Substitutions in a two-helix minibinder against dynein light chain roadblock

Target, dynein light chain roadblock: MAEVEETLKRIQSHKGVIGTMVVNAEGIPIRTTLDNSTTVQYAAVLHQLTVKAKSTVRDIDPQNDLTFLRIRSKKHEIMVAPDKEYLLIAIQNPCE
Starting minibinder: SSSLSSAERKYRIVLDKIRELYDQIYALEKAGPTKANKRQIKKLKRAIKIYTKLDKKYRKAFLQ

Folding the sequences together gives this model.
Amino acid sequence: MAEVEETLKRIQSHKGVIGTMVVNAEGIPIRTTLDNSTTVQYAAVLHQLTVKAKSTVRDIDPQNDLTFLRIRSKKHEIMVAPDKEYLLIAIQNPCE
Amino acid sequence: SSSLSSAERKYRIVLDKIRELYDQIYALEKAGPTKANKRQIKKLKRAIKIYTKLDKKYRKAFLQ
């Protein structure tokens, strides 16, 4: 937790970051800067997507591990970084 | 409406409890990796598993 908290603070200080959260291995958002409704929605779908991305990376190469997932859309860029049993998630403006 | 509000309230209370347990883990990690602190972290993680089951139950009722 302490290392994840320090990384989260550093990410939150970057320009263009509009929200951050930490999600545990069960998909529960244990830290967030966003409202509850947004947090719950994002945590659920991003956790499921990341589980699939992790398995995809390992299926292609069993000696490999997912380290970073970036999703750019019309409105946002979402970054997911697995860190031990946690997911660090940042949402930012795509033009910054 | 009141039934949906009750499920949402219970879900929120359980989520807040889980977050409080992670706050306690954070404080113990900051205090240092003593044997006693590691044991207490293990107890907190077990409590988190129990509340996680409640969270999943109430989330299903709230979101459906």
């Amino acid at each position: 937790m302490a290392e994840v908290e320090e990384t989260l603070k550093r990410i939150q200080s970057h320009k263009g970051v509009i929200g951050t959260m930490v999600v545990n291995a069960e998909g529960i958002p244990i830290r967030t800067t966003l409202d509850n409704s947004t947090t719950v929605q994002y945590a659920a779908v991003l956790h499921q997507l990341t589980v699939k991305a992790k398995s995809t990376v390992r299926d292609i190469d069993p000696q490999n591990d997912l380290t970073f997932l970036r999703i750019r859309s019309k409105k946002h860029e979402i970054m997911v970084a697995p860190d031990k049993e946690y997911l660090l998630i940042a949402i930012q403006n795509p033009c910054e | 409406s009141s039934s949906l509000s009750s499920a949402e309230r219970k879900y929120r209370i359980v989520l807040d409890k889980i977050r409080e347990l992670y706050d306690q883990i954070y404080a113990l990690e900051k205090a240092g990796p003593t044997k006693a602190n590691k044991r207490q972290i293990k107890k907190l993680k077990r409590a988190i598993k129990i509340y996680t089951k409640l969270d999943k139950k109430y989330r299903k009722a709230f979101l459906q």

Every structure here is computed, and every effect reported rests on how a structure prediction model rates the modelled interface; nothing was measured.

1. Q: The incumbent, meaning the best design so far, is the starting design. In its helix 1, the side chain of Glu29 hydrogen-bonds to the backbone of the target's Met1 and Ala2 and packs against Met1. What happens with glutamic acid 29 to glutamine, which keeps the size but removes the charge?

A: The substitution is predicted to diminish binding strongly, so the incumbent stays. The model finds no placement of Gln29 it can trust, so new contacts can't be read. The lost negative charge probably matters, since size hardly changes.

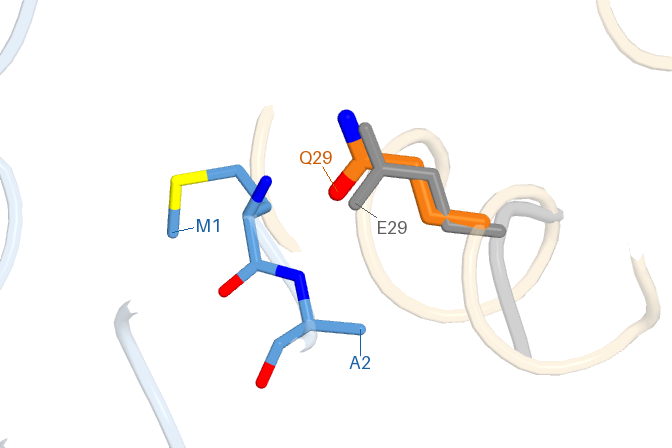
Glutamic acid 29 to glutamine, laid onto the earlier design's pose, with the old side chain gray, the new one orange and the target's Met1 and Ala2 blue. Throughout, dashed lines are the polar contacts of just the one model drawn; the text counts only contacts that most of the models share.

2. Q: Tyr26, one helical turn before Glu29, lies against the target's Met1, Ala2 and Glu5. Can a long, charged side chain do its job, in tyrosine 26 to arginine?

A: Binding is predicted to diminish, and the incumbent is kept. Arg26 has no reliable modelled position. A likely reason is that arginine lacks the aromatic ring that tyrosine offers to Met1 and Ala2.

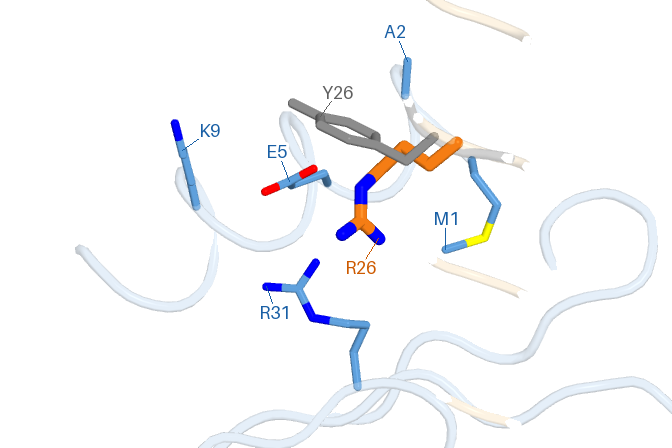
Tyrosine 26 to arginine, near the target's Met1, Ala2, Glu5, Lys9 and Arg31.

3. Q: Near the start of helix 1, Arg12 makes only marginal contact with the target's Asn36. What does arginine 12 to tyrosine do?

A: This mutant is predicted to boost binding, and it becomes the new incumbent. Tyr12 now packs against Asn36, where arginine hardly reached it. The gain may come from an aromatic surface replacing a charged chain that was doing little.

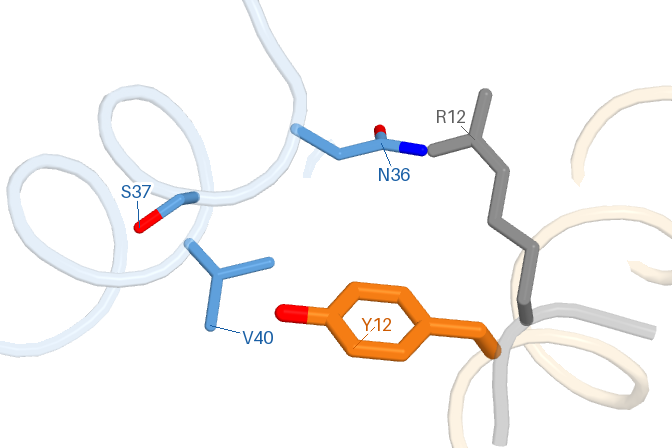
Arginine 12 to tyrosine, near the target's Asn36, Ser37 and Val40.

4. Q: Back to Tyr26, still resting on the target's Met1, Ala2 and Glu5. What if the ring is kept but enlarged, with tyrosine 26 to tryptophan?

A: Predicted binding stays about the same, so the incumbent isn't replaced. Trp26 keeps Met1, gives up Ala2 and Glu5, and picks up Ile30, Arg31 and Tyr86. Nearby, Tyr22 loses its packing on Met1, and Glu29 loses both its packing there and its hydrogen bond to the Met1 backbone. The new contacts plausibly offset the lost ones.

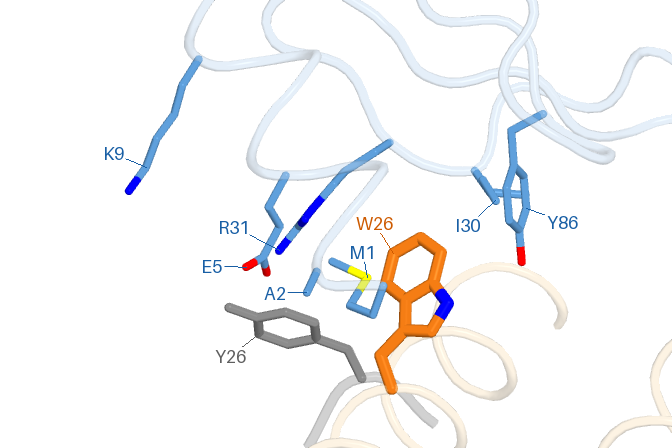
Tyrosine 26 to tryptophan, near the target's Met1, Ala2, Glu5, Lys9, Ile30, Arg31 and Tyr86.

5. Q: On helix 2, Asp55 sits against the target's Ile28, a greasy loop residue. How does aspartic acid 55 to tyrosine fare?

A: It is predicted to boost binding, and the mutant takes over as incumbent, now carrying Tyr12 and Tyr55. The residue still packs on Ile28, but a large aromatic ring is probably a better partner for it than a small charged group. Elsewhere, Tyr12 gains packing on Val40, while Arg19 loses a hydrogen bond to Asn36.

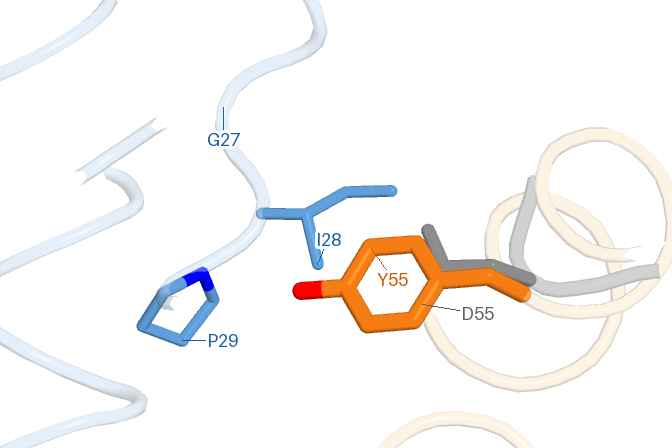
Aspartic acid 55 to tyrosine, near the target's Gly27, Ile28 and Pro29.

6. Q: One turn further along helix 2, Arg59 only grazes the target's Glu26 and Gly27. What does arginine 59 to phenylalanine change?

A: Binding is predicted to get another boost, and Phe59 joins the incumbent. The new side chain leaves Glu26 and Gly27 and packs against Ala44 on a target helix. Burying a nonpolar ring against a nonpolar residue likely helps more than the marginal contacts it replaces.

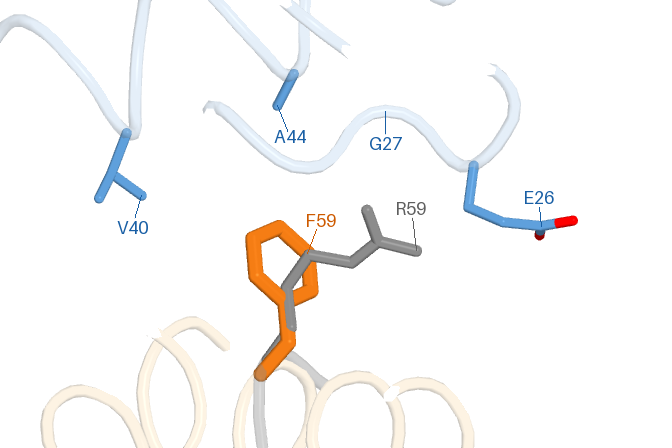
Arginine 59 to phenylalanine, near the target's Glu26, Gly27, Val40 and Ala44.

7. Q: Tyr26 still touches the target's Met1, Ala2 and Glu5. Is its hydroxyl needed? Tyrosine 26 to phenylalanine removes just that group.

A: The mutant is predicted to diminish binding, and the incumbent holds. Phe26 packs on Met1, Ile30 and Arg31 instead, and the same Tyr22 and Glu29 contacts with Met1 disappear as with tryptophan. Those shared losses can't explain why phenylalanine does worse than tryptophan. Its smaller surface, which doesn't reach Tyr86, may be part of it.

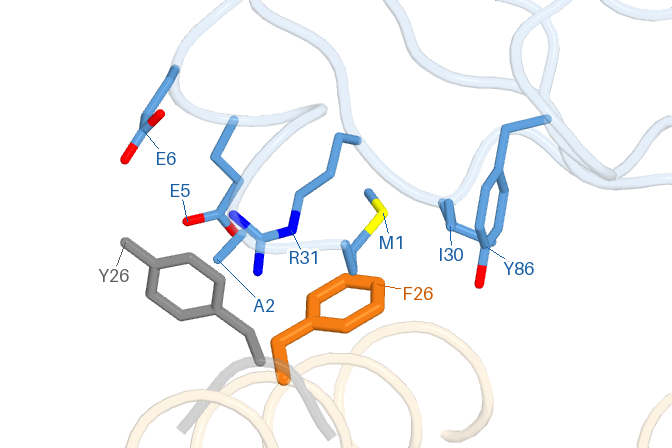
Tyrosine 26 to phenylalanine, near the target's Met1, Ala2, Glu5, Glu6, Ile30, Arg31 and Tyr86.

8. Q: Tyr12 now packs on the target's Asn36 and Val40. Would a bigger aromatic do more, in tyrosine 12 to tryptophan?

A: No: binding is predicted to diminish, and Tyr12 remains in the incumbent. Trp12 touches the same two residues, but Leu15, one turn along, loses its packing on Pro29. The extra bulk may be disturbing its surroundings.

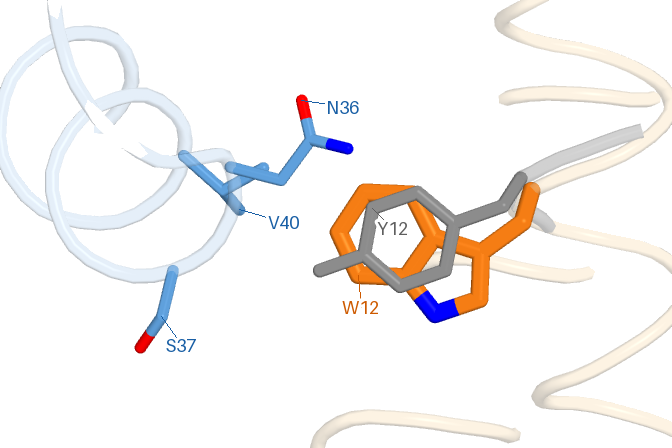
Tyrosine 12 to tryptophan, near the target's Asn36, Ser37 and Val40.

9. Q: Ser3, at the start of helix 1, has no lasting contact with the target. Does serine 3 to asparagine matter?

A: Predicted binding is essentially unchanged, and the incumbent stays. Asn3 makes no lasting contact either, which fits a swap of one polar residue for another away from the interface.

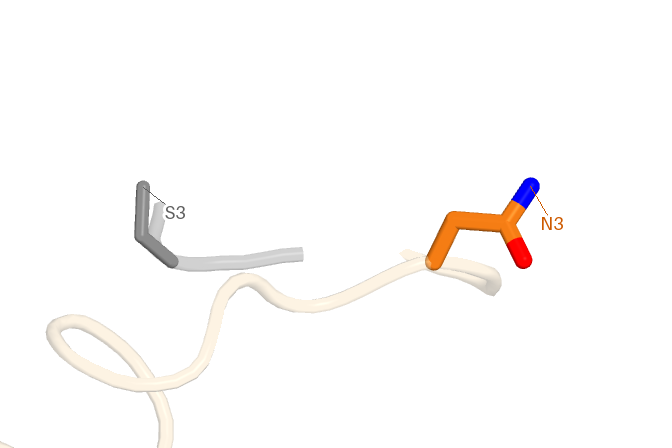
Serine 3 to asparagine, with the old binder laid onto the new pose and no target residue close enough to draw.

10. Q: In the middle of helix 1, the side chain of Arg19 hydrogen-bonds to the backbone of the target's Pro29 and packs on Ile30. What if the packing is kept and the polar end removed, with arginine 19 to methionine?

A: A strong drop in binding is predicted, so the incumbent is retained. Met19 still packs on Ile30, but it cannot replace the hydrogen bond to Pro29, whose loss is a likely cause. Leu63 on helix 2 also loses its packing on Val40.

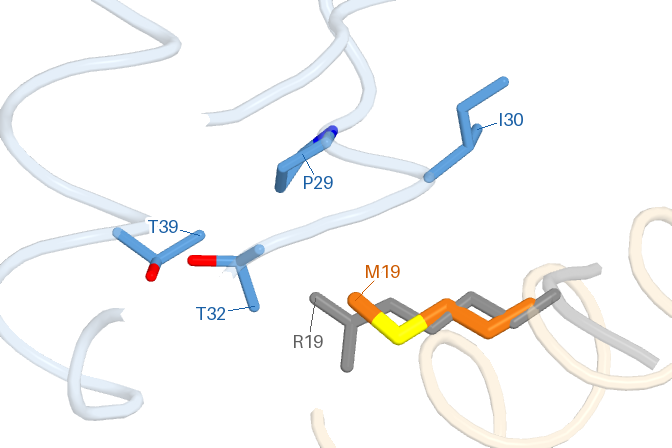
Arginine 19 to methionine, near the target's Pro29, Ile30, Thr32 and Thr39.

11. Q: Tyr22 packs on the target's Met1, Ile30 and Tyr86 and hydrogen-bonds to Asn24. Can a small, negatively charged residue stand in, through tyrosine 22 to aspartic acid?

A: The substitution is predicted to diminish binding severely; the incumbent stands. The model gives Asp22 no dependable position. Placing a charge among largely nonpolar neighbors, with the ring gone, is the probable problem.

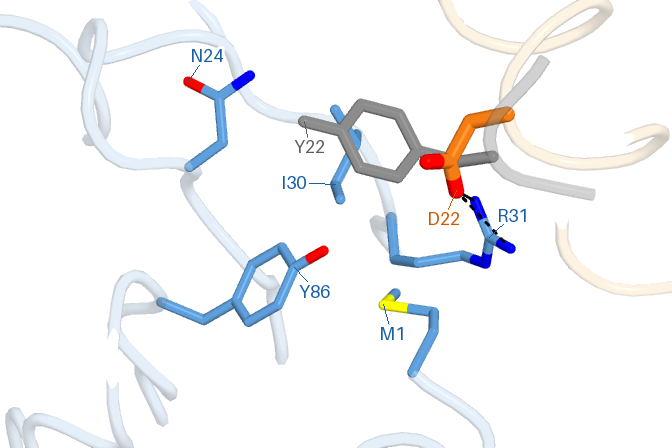
Tyrosine 22 to aspartic acid, near the target's Met1, Asn24, Ile30, Arg31 and Tyr86.

12. Q: The same Tyr22, with the same four partners, can be given a nonpolar replacement instead. How does tyrosine 22 to methionine compare?

A: Binding is again predicted to fall sharply, and the incumbent is unchanged. Met22 keeps the packing on Met1, Ile30 and Tyr86 but not the hydrogen bond to Asn24. Nonpolar contact alone seems insufficient here; the missing hydroxyl, the missing ring or both could be responsible.

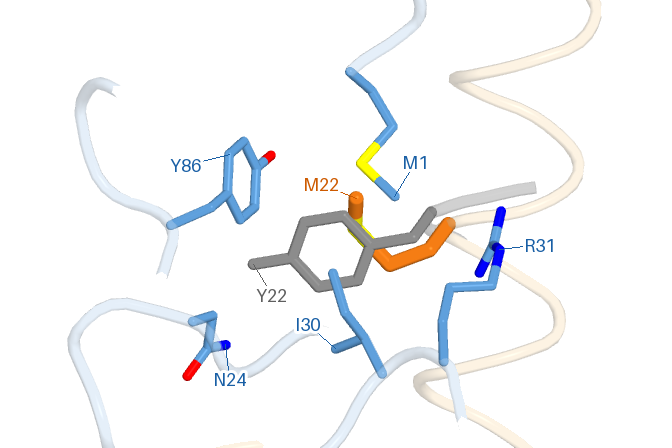
Tyrosine 22 to methionine, near the target's Met1, Asn24, Ile30, Arg31 and Tyr86.

13. Q: Next door, Asp23 forms a salt bridge with the target's Arg31. What does aspartic acid 23 to tryptophan do, trading charge for a large ring?

A: This mutant is predicted to diminish binding and isn't carried forward. Trp23 packs on Arg31, but the pairing of opposite charges is gone, which probably costs more than the packing returns. Arg19 gains a hydrogen bond to Asn36, while Leu63 loses Val40.

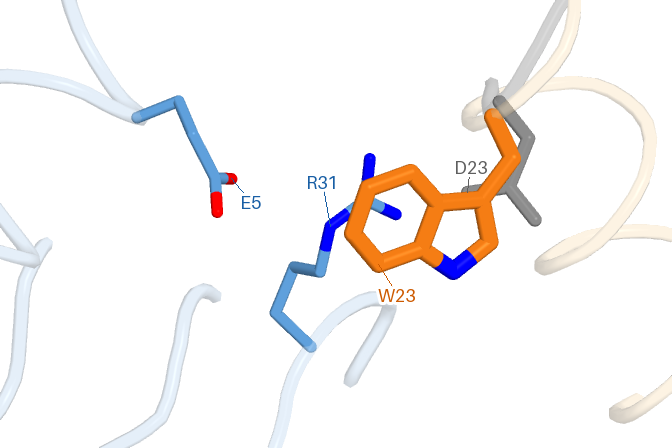
Aspartic acid 23 to tryptophan, near the target's Glu5 and Arg31.

14. Q: Arg19 still bonds to the Pro29 backbone and packs on the target's Ile30. Could a short polar side chain be enough, in arginine 19 to serine?

A: Predicted binding drops heavily, and Arg19 stays in the incumbent. Ser19 hydrogen-bonds to the backbone of Ile30 instead, losing both the bond to Pro29 and the packing on Ile30. Leu63 again comes away from Val40. Serine is probably too short to do both of arginine's jobs.

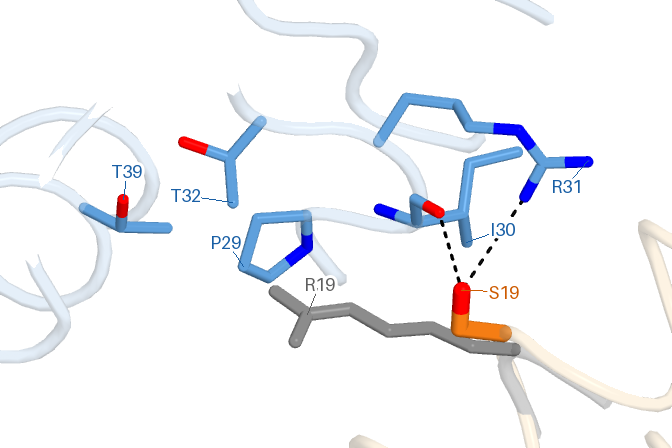
Arginine 19 to serine, near the target's Pro29, Ile30, Arg31, Thr32 and Thr39.

15. Q: Glu29 keeps its hydrogen bonds to the backbone of the target's Met1 and Ala2, and its packing on Met1. What if its charge is reversed, by glutamic acid 29 to arginine?

A: The change is predicted to diminish binding, leaving the incumbent in place. Arg29 only skims Met1, and the hydrogen bonds are gone. As with glutamine, the negative charge is lost, a likely common cause, though the contacts don't show why glutamine fares worse still.

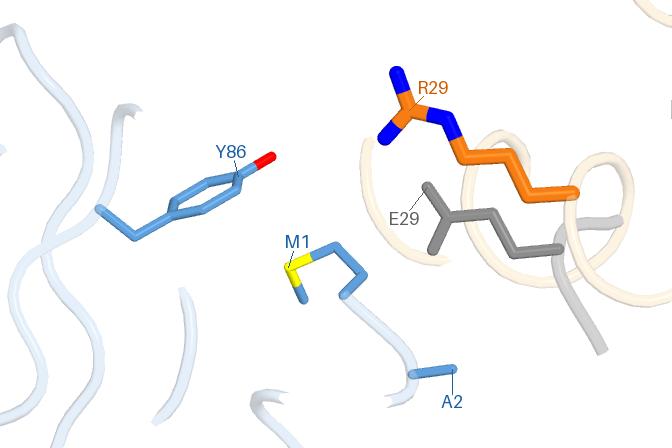
Glutamic acid 29 to arginine, near the target's Met1, Ala2 and Tyr86.

16. Q: Ile18, on helix 1, packs on the target's Ile28. Is there room for isoleucine 18 to tryptophan?

A: Apparently not: binding is predicted to diminish greatly, and the incumbent remains. No trustworthy position emerges for Trp18. The side chain is still largely nonpolar, so its much larger size is the likelier trouble.

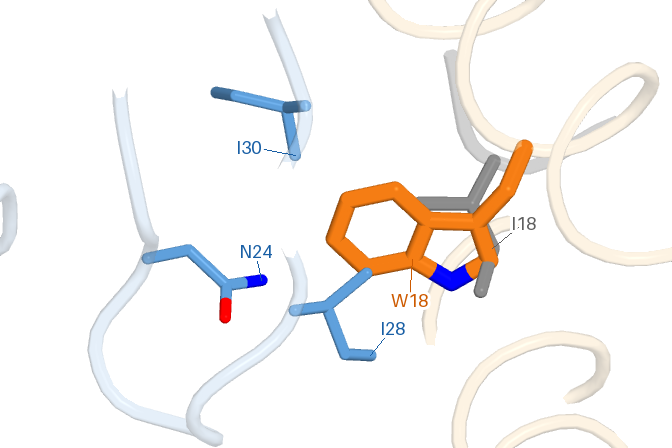
Isoleucine 18 to tryptophan, near the target's Asn24, Ile28 and Ile30.

17. Q: Lys30, towards the end of helix 1, makes slight contact with the target's Ala2. Does lysine 30 to arginine alter anything?

A: Predicted binding is about level, so the incumbent is not displaced. Arg30 holds no lasting contact with the target. The positive charge is preserved and little contact existed to lose, which fits the flat result.

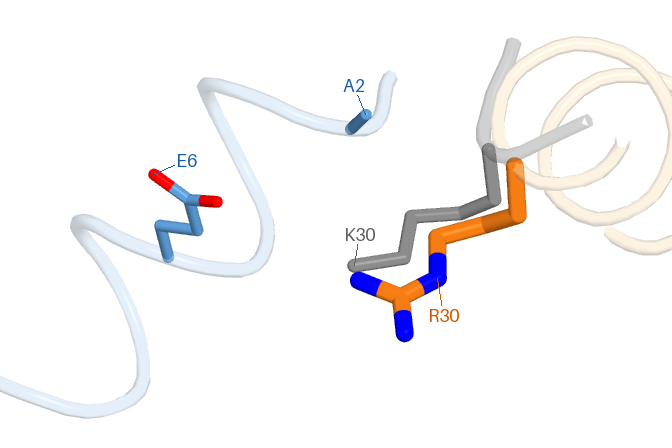
Lysine 30 to arginine, near the target's Ala2 and Glu6.

18. Q: Tyr55, brought in earlier, packs on the target's Ile28. What is left if its ring is removed, with tyrosine 55 to serine?

A: Binding is predicted to diminish strongly, and the mutant is set aside. Ser55 scarcely meets Ile28. Arg19 gains a hydrogen bond to Asn36 and Phe59 gains Val40, while Leu63 loses Val40. Losing the large aromatic surface is the probable cause, and the gains evidently don't make up for it.

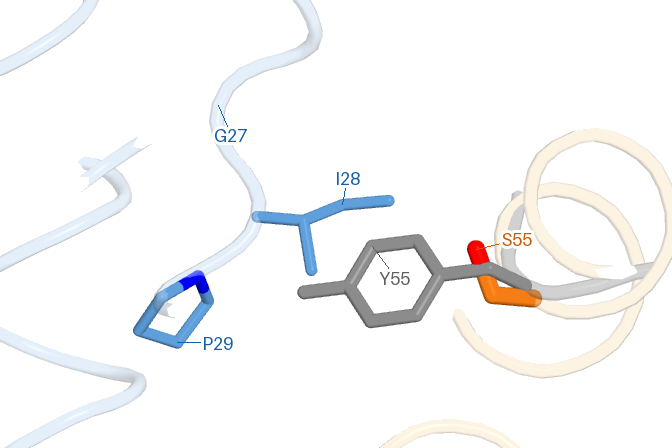
Tyrosine 55 to serine, near the target's Gly27, Ile28 and Pro29.

The best design overall is therefore the incumbent from trial 6, the starting minibinder with Tyr12, Tyr55 and Phe59. It is predicted to bind far better than the start.

Final minibinder: SSSLSSAERKYYIVLDKIRELYDQIYALEKAGPTKANKRQIKKLKRAIKIYTKLYKKYFKAFLQ

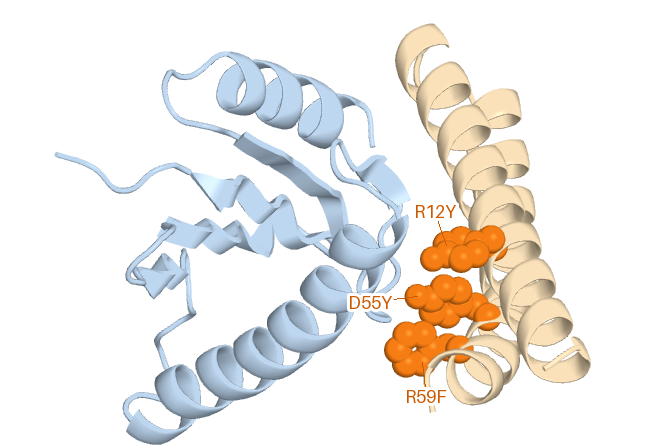
The whole final complex, with the target pale blue, the binder pale orange and the side chains that differ from the start as orange spheres.

What does this target want from a binder? The predictions favor a helix 1 that mixes aromatic, polar and charged side chains. Position 22 wants tyrosine, which combines packing with a hydrogen bond to Asn24; neither aspartic acid nor methionine replaces it. Position 19 wants arginine, long enough to pack on Ile30 and bond to the Pro29 backbone. Position 29 wants glutamic acid beside Met1 and Ala2, and position 23 does better with aspartic acid facing Arg31 than with tryptophan. Position 26 favors a tyrosine or tryptophan ring over phenylalanine or arginine.

Around Ile28, isoleucine suits position 18 and a large aromatic suits position 55. Tyrosine at 12 and phenylalanine at 59 add packing against the helix that carries Asn36, Val40 and Ala44. Bigger isn't always better: tryptophan is predicted to hurt at 12 and 18. The predictions advise against removing the charges at 19, 23 and 29, or putting a charge at 22. Positions 3 and 30 tolerated the one conservative change tried at each, so they look like poor places to seek gains.